Fitting an antibody Fv to a DUF2190 family protein

A surface made largely of threonine, serine, glycine and alanine gives an antibody little to grip. Such is this site on a DUF2190 family protein from Alphaproteobacteria: large hydrophobic groups and charges are scarce, so a binder has to work mostly with hydroxyls, methyl groups and exposed backbone.

The target sequence is: MAATHFSGPVQAGTKKDADQTGAANIGSVLLTQTLTLTQNGTTAVTAAFVLPANSQIVGFNVDTVTAWNSGTSDTLTIGTAAAGSQYVGGVSVATAARAAISYTAAELLAMSNIGVNTTVDVTVTPVGTAATAGTTIVTIEYIQAAQ

The starting Fv is: VH: DVQLQESGPSLVKPSQTLSLTCSVTGDSITNDYWSWIRKFPGNRLEYMGYVQDEENIYYNPSLKSRISITRDTSKNQYYLDLNSVTTEDTATYYCANQELNYWGQGTLVTVSA VL: DIVLTQSPATLSVTPGNSVSLSCRASQSVIFLLHWYQQKSHESPRLLIKYIHQRESGIPSRFSGSGSGTDFTLSINSVETEDFGMYFCQQAFEEPVTFGGGTKLEIK

Co-folded model of the target and the binder:
């Protein structure tokens, strides 16, 4: 199967061309990054996305491929530092499924512009007996502000 | 949906062993951690412990090795044994899943002579 | 063990009015704080997990807030079906512990 490669800028959608006045060619490209987090016994696991300053976060997918099996809980948060929760305030990773995520108004505000913080930290916090299994894939979707 | 149901005697004499059964339907007990919680007169809740398998068991230190939690995967049941009971062990006993969002109906166990 | 202190122990309210229930932890439990309702002769029912996330089927008049050590369950426009016991619960450290409860009763 052949793959399509883009070797230069991609212009998102438009009826606009060089001959038309008053039309603006305003489009955005949705950017993504993916992380994998794997259990480390009783130790919390943190990984980070690195984004340009002033990125707008559109959302996250949290897909647990192998359920985490700590004795009391295995909980994922996403925030501005390890164990932070500014973007995602807690979802279980104890079930092999895509997590249902609901954002509060404060989380949505934080996601709308990350400001000068260029890292987005994903943490799984285990509680209880040591995990022996657990793998979760996190995808961030974001838009970089045009300058 | 997961459903849990406690069963066992409602009256136990002091110094005996309190033995309860939790029957689980709607999921295999091999897929989760399973808990025992009790509620004393006066509305105090105490988390007693959990089991997943023989190597993944937790007991609340307050129970001083009097507690044993075991399972039988062929019956899809797990069990509570509490040794050397006193009248202070009178409580309603609940079984629940790991996240404590599915609870049995509870069973009152009275410890009296 | 982490001690969760709930106040007040009893709260009398006329239906239609709003109330707030307090839970204070003896140390930070970060975001691992949950709220349960228990009516007479029933099992505990999970209302809110992770401080503010309502469980499926829980009315929007219930909300949670707080952080670290100080947490609040709010009930806007209390309905007669809301009377009963309310417990907070931490899952940050073993053993899992519960607050002493707040009884919400009709005035």
């Amino acid at each position: 199967m052949a793959a399509t490669h883009f070797s230069g800028p991609v212009q998102a959608g438009t009826k606009k061309d060089a001959d038309q006045t008053g039309a603006a060619n305003i489009g955005s490209v949705l950017l993504t990054q993916t992380l994998t987090l794997t259990q480390n016994g009783t130790t919390a696991v943190t990984a980070a996305f690195v984004l340009p300053a002033n990125s707008q976060i559109v959302g996250f997918n949290v897909d647990t491929v192998t359920a985490w099996n700590s004795g009391t809980s295995d909980t994922l948060t996403i925030g501005t530092a390890a164990a932070g929760s500014q973007y995602v305030g807690g979802v279980s990773v104890a079930t092999a499924a895509r997590a249902a995520i609901s954002y509060t108004a404060a989380e949505l505000l934080a996601m709308s512009n990350i400001g000068v913080n260029t890292t987005v930290d994903v943490t799984v916090t285990p509680v209880g007996t040591a995990a022996t299994a657990g793998t979760t894939i996190v995808t961030i979707e974001y838009i970089q502000a045009a300058q | 949906d997961v459903q849990l149901q406690e069963s066992g005697p409602s009256l136990v004499k002091p110094s005996q062993t309190l033995s309860l059964t939790c029957s689980v339907t709607g999921d295999s007990i091999t897929n989760d951690y399973w808990s025992w919680i009790r509620k004393f007169p006066g509305n105090r809740l105490e988390y007693m412990g959990y089991v997943q398998d023989e190597e993944n068991i937790y007991y609340n230190p307050s129970l001083k090795s009097r507690i044993s939690i075991t399972r039988d995967t062929s019956k899809n049941q797990y069990y509570l044994d509490l040794n050397s009971v006193t009248t202070e062990d009178t409580a309603t006993y609940y079984c629940a899943n790991q996240e404590l969002n599915y609870w049995g109906q509870g069973t009152l166990v009275t410890v009296s002579a | 063990d982490i001690v969760l202190t709930q106040s007040p122990a009893t709260l009398s309210v006329t239906p239609g009015n709003s109330v707030s229930l307090s839970c204070r932890a003896s140390q930070s439990v970060i975001f691992l704080l949950h709220w349960y309702q228990q009516k007479s002769h029933e099992s505990p029912r999970l209302l809110i997990k992770y401080i503010h996330q309502r469980e499926s089927g829980i009315p929007s008049r219930f909300s949670g807030s707080g952080s670290g050590t100080d947490f609040t369950l709010s009930i806007n426009s209390v309905e007669t079906e809301d009377f009963g016991m309310y417990f907070c619960q931490q899952a940050f450290e073993e053993p899992v512990t519960f607050g002493g409860g707040t009884k919400l009763e009709i005035k």

Every structure here, like every gain, loss or lack of change, is a computed estimate rather than a measurement. Numbering is sequential along each chain, with no antibody scheme applied. Binder residues carry VH or VL, and unprefixed residues belong to the target. Each round is built on, and compared with, the best design so far, the parent sequence.

Round 1 combines VL F31Y and VL Y50R. VL F31 lies against T75 and T77, while VL Y50 hydrogen-bonds to T75 and touches G90. The result is a predicted loss, and both mutations are dropped. The variant cannot be placed reliably on the target, so there are no contacts to explain why.

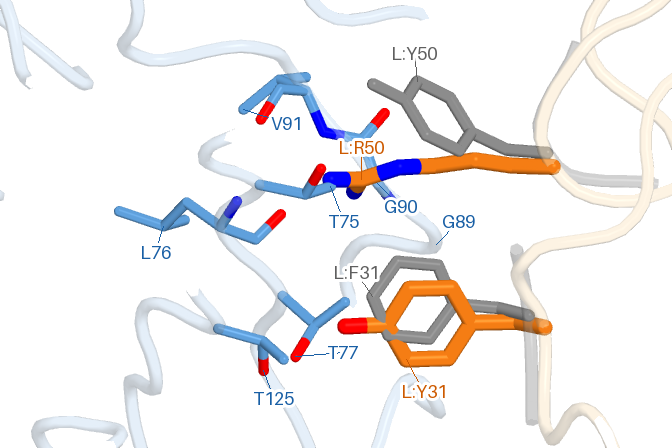
VL F31Y and VL Y50R, overlaid on the parent pose near T75, T77 and G90, with old side chains gray, new ones orange and target residues blue. These views use one predicted model apiece and draw its polar contacts as dashes; only those that persist from model to model count as bonds in the text.

Round 2 makes VL E94Y, replacing a glutamate that hydrogen-bonds to T72 and rests against G128. This is predicted to be harmful, and the glutamate stays. No trustworthy pose emerges, though a bulky ring may be a poor substitute for a carboxylate accepting a threonine's hydrogen bond.

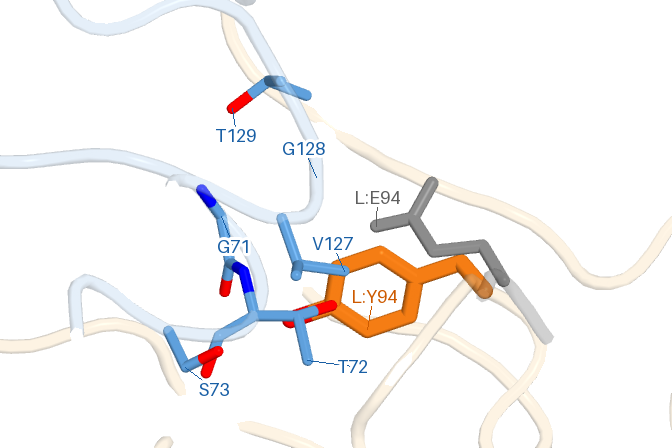
VL E94Y, overlaid on the parent pose near T72 and G128.

Round 3 pairs VH Q98R with VL F31S. The glutamine hydrogen-bonds to the backbone of S70 and G71, and the phenylalanine covers T75 and T77. A predicted gain follows, and both mutations enter the parent sequence. The arginine bonds to the S70 and T72 backbone and forms a salt bridge with D74, while the serine finds the G89 backbone. Either could suit this polar surface, and their contributions cannot be separated.

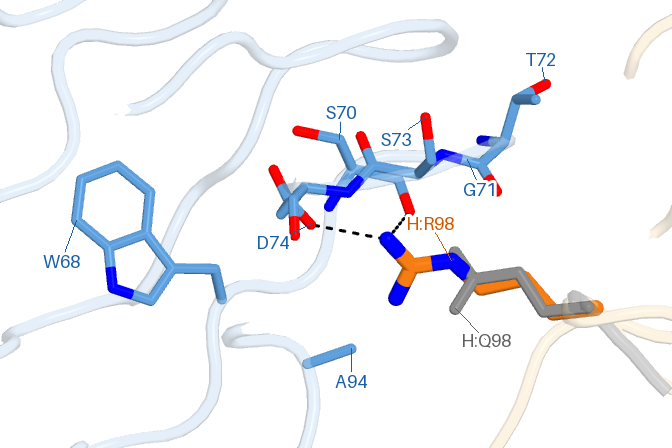
VH Q98R among S70, G71, T72 and D74.

In round 4 the mutations are VH Q52N and VH N56R, in CDR-H2. VH Q52 has no stable contact, and VH N56 only grazes T129. Together they are predicted to be helpful, so both are kept. VH R56 now leans on T129, VH N52 makes no steady contact, and a hydrogen bond to T129 passes from VH Y33 to VH Y50. Closer engagement of that loop is a plausible explanation.

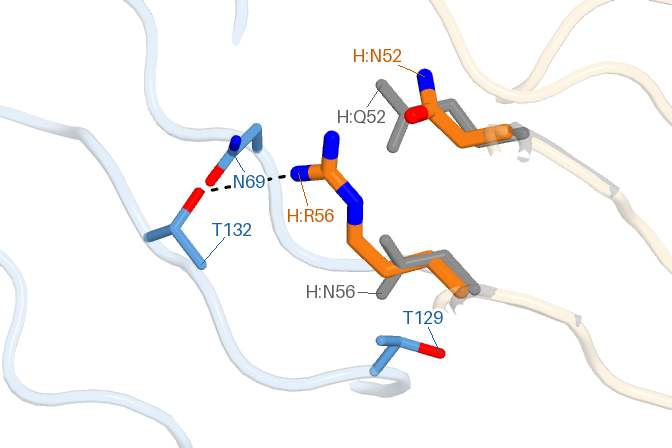
VH Q52N and VH N56R near N69, T129 and T132.

Round 5 introduces VL S31F and VL L32F. The serine holds the G89 backbone, and the leucine brushes S73 and T75. The pair gives a predicted loss and is discarded. VL F31 reaches T77 and S85, and VL F32 meets T75 and T125, but the serine's bond is gone and VL E94 leaves G128. Added aromatic packing apparently does not make up for what is surrendered.

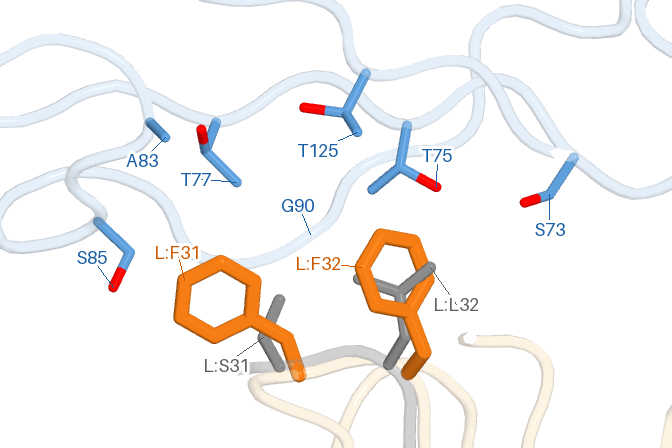
VL S31F and VL L32F near T75, T77, S85 and T125.

Round 6 tests VH Y33L alone. This tyrosine lies along N69, S70 and G71 and hydrogen-bonds to the N69 backbone. The swap is predicted to be harmless but no improvement, so the parent sequence stands. Leucine still touches N69 and G71, while VH R56 shifts from T129 to N69. The tyrosine's hydrogen bond seems dispensable.

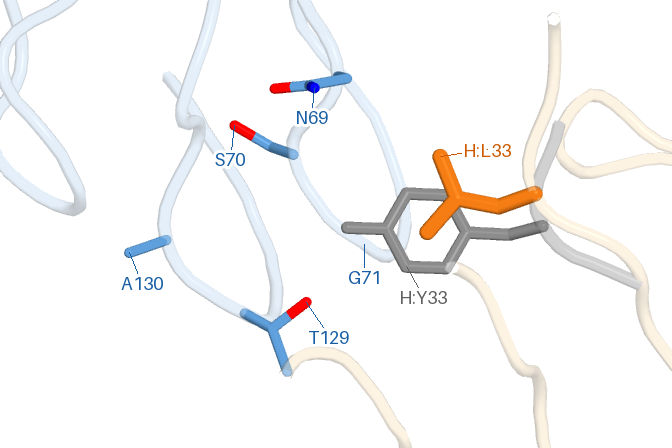
VH Y33L beside N69, S70 and G71.

Round 7 repeats VH Y33L and adds VH R98S, removing both the tyrosine on N69 and the arginine that bridges to D74 and bonds to the S70 backbone. The prediction is essentially unchanged, and neither is retained. Leucine packs as before, and serine scarcely reaches G71 and T72. New backbone bonds, from VH Y50 to S70 and from VL Y50 to S92, may offset the missing salt bridge.

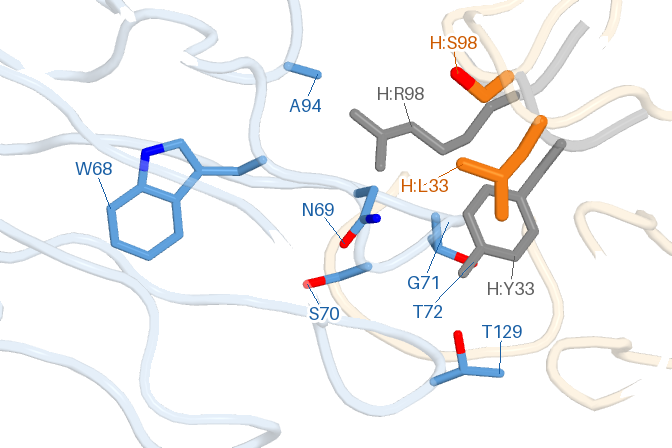
VH Y33L and VH R98S near N69, S70, G71 and T72.

Round 8 brings VH R56N together with VL F92K. The arginine sits against T129, and the phenylalanine makes glancing contact with V127. This combination is predicted to be harmful and is set aside. The asparagine touches and hydrogen-bonds to T129, a bond to that threonine reverts from VH Y50 to VH Y33, and the lysine remains marginal at V127. These contacts do not reveal which mutation is responsible.

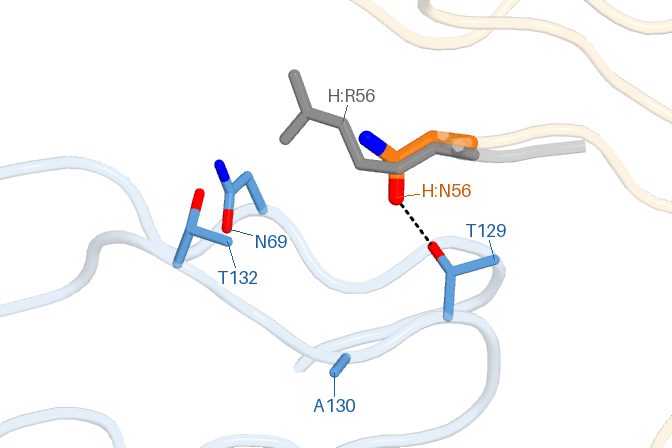
VH R56N near N69, T129 and T132.

Round 9 makes VH Y33I, again replacing the tyrosine that runs from N69 to G71. The outcome is a predicted gain, and isoleucine joins the parent sequence. It touches N69 and G71 just as leucine does, but now VH N52 bonds to the N69 backbone and VH R56 reaches T132. Since leucine brings no such benefit, the beta-branched shape may be what lets these neighbours settle.

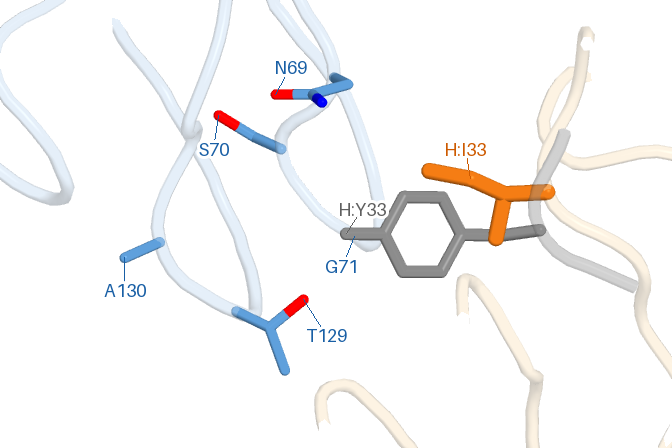
VH Y33I beside N69, G71 and T129.

Round 10 changes two tyrosines, with VH Y50D and VL Y50N. The first contacts G71 and bonds to both backbone and side chain of T129, while the second spreads over T75, G90, V91 and S92. The predicted loss is large, and both tyrosines stay. There is no dependable pose to inspect, but short polar side chains probably cannot cover these surfaces as the rings do.

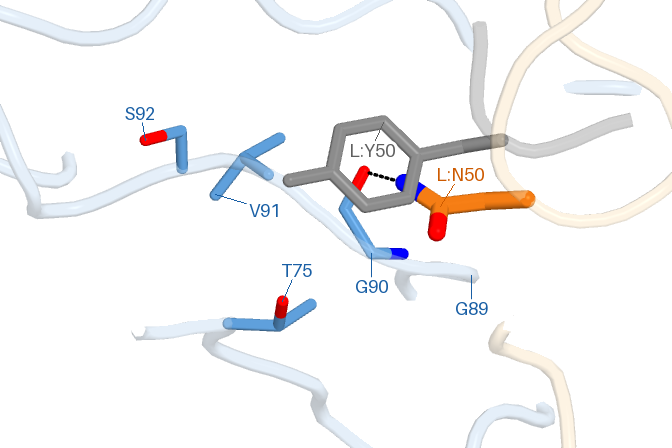
VL Y50N near T75, G90, V91 and S92.

Round 11 tries VL Y50R by itself, on that same patch of T75 and G90 to S92. It is predicted to be very harmful and is rejected. Arginine keeps contact with G90, V91 and S92 but loses T75. A flat, uncharged ring seems to span this patch better than a flexible cation, which may also account for round 1.

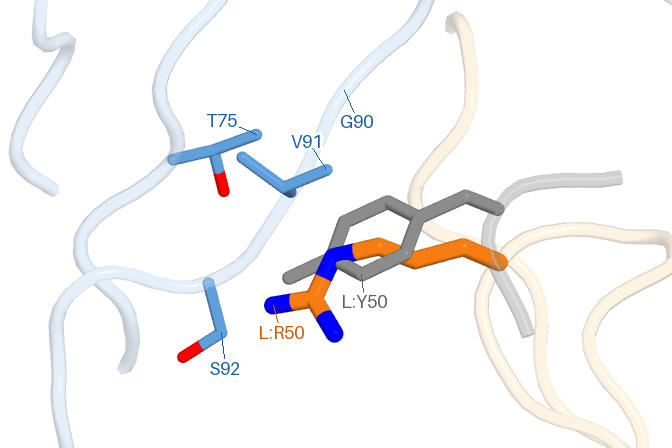
VL Y50R beside T75, G90, V91 and S92.

Round 12 makes VL I30T, at a CDR-L1 position with no lasting target contact. The mutation is predicted to be helpful and is carried forward. Threonine makes no steady contact either, yet VL Y50 gains a bond to the S92 backbone and VL E94 closes against T72. The effect is presumably indirect, perhaps through the loop's conformation.

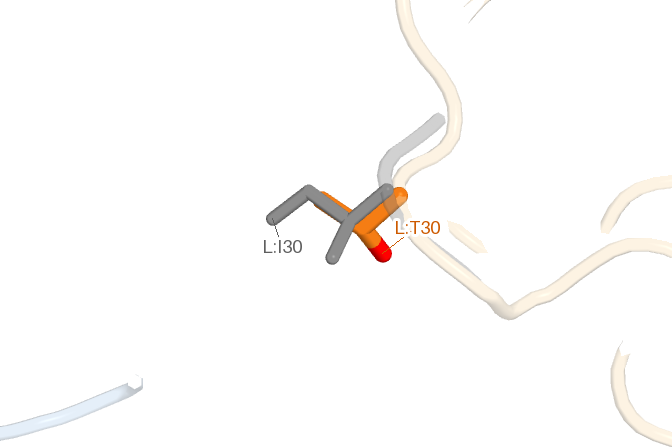
VL I30T, with no target residue close enough to be drawn.

Round 13 combines VH R56Y and VL Q53T. The arginine by now hydrogen-bonds to T132 and the A130 backbone, and the glutamine to the G90 backbone. A predicted loss leaves the parent sequence as it is. The tyrosine touches T132 without bonding, and the threonine only skims S102. The backbone bonds from VH N52 and VL Y50 also disappear, so a thinner polar network is the likely cause.

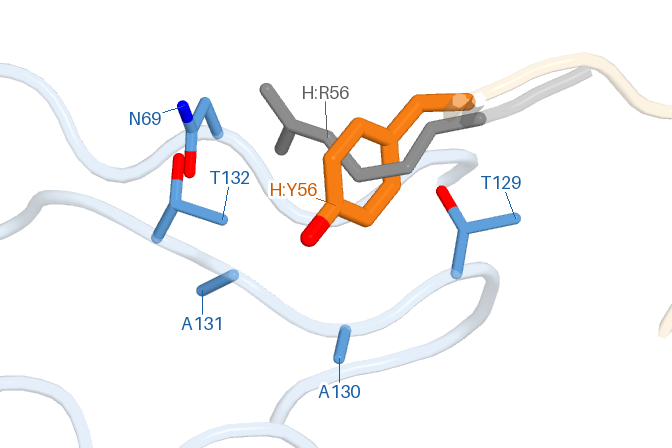
VH R56Y near T129, A130 and T132.

Round 14 replaces two arginines, through VH R56N and VH R98V. The first holds A130 and T132, and the second bridges to D74 and bonds to the W68 and S70 backbone. The predicted effect is neutral, and neither is adopted. Asparagine bonds to T129, valine rests on G71, and VH Y50 picks up T72. These contacts do not fully explain why so much can be given up.

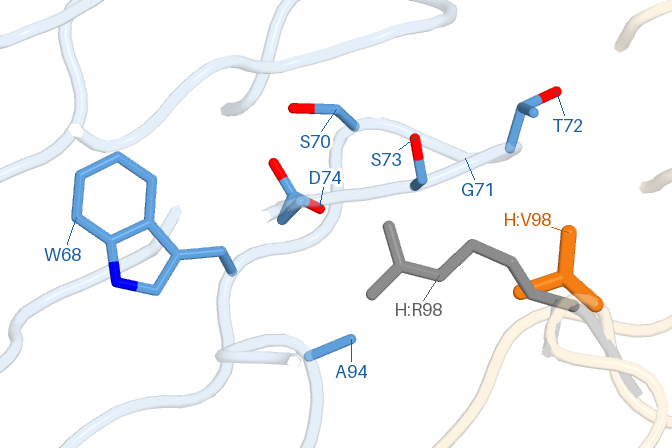
VH R98V among W68, S70, G71 and D74.

The best design is the one from round 12, a large predicted gain over the start, with a confidently modelled interface. It carries VH Y33I, VH Q52N, VH N56R, VH Q98R, VL I30T and VL F31S.

Its sequence is: VH: DVQLQESGPSLVKPSQTLSLTCSVTGDSITNDIWSWIRKFPGNRLEYMGYVNDEERIYYNPSLKSRISITRDTSKNQYYLDLNSVTTEDTATYYCANRELNYWGQGTLVTVSA VL: DIVLTQSPATLSVTPGNSVSLSCRASQSVTSLLHWYQQKSHESPRLLIKYIHQRESGIPSRFSGSGSGTDFTLSINSVETEDFGMYFCQQAFEEPVTFGGGTKLEIK

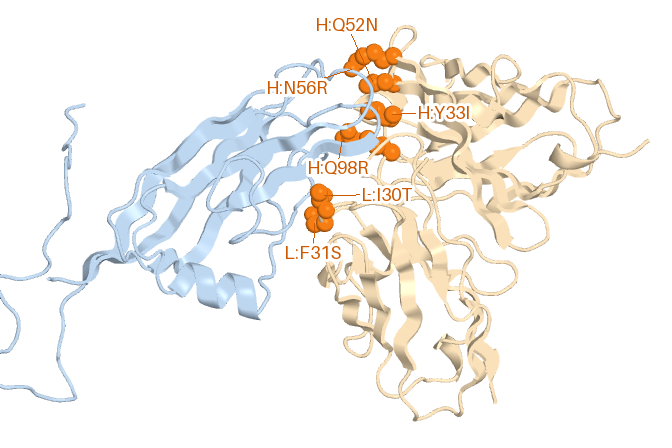
The whole final complex, with the target pale blue, the binder pale orange and side chains that differ from the start as orange spheres.

Against this target, the predictions favor two tyrosine rings surrounded by side chains that hydrogen-bond to exposed backbone. The evidence is clearest for VL Y50, across T75 and G90 to S92. VH Y50, on G71 and T129, looks important too, though it is never changed alone. Single mutations also favor isoleucine over tyrosine or leucine at VH 33, glutamate over tyrosine at VL 94, and threonine over isoleucine just outside the interface at VL 30.

Support for the polar residues VL S31, VL Q53, VH N52, VH R56 and VH R98 comes only from paired changes. The two arginines make attractive contacts, yet can be replaced together with little predicted effect, so the D74 salt bridge appears optional. The predictions argue against trading the two tyrosines for charged or short polar residues, and against adding aromatic bulk where polar side chains already have partners.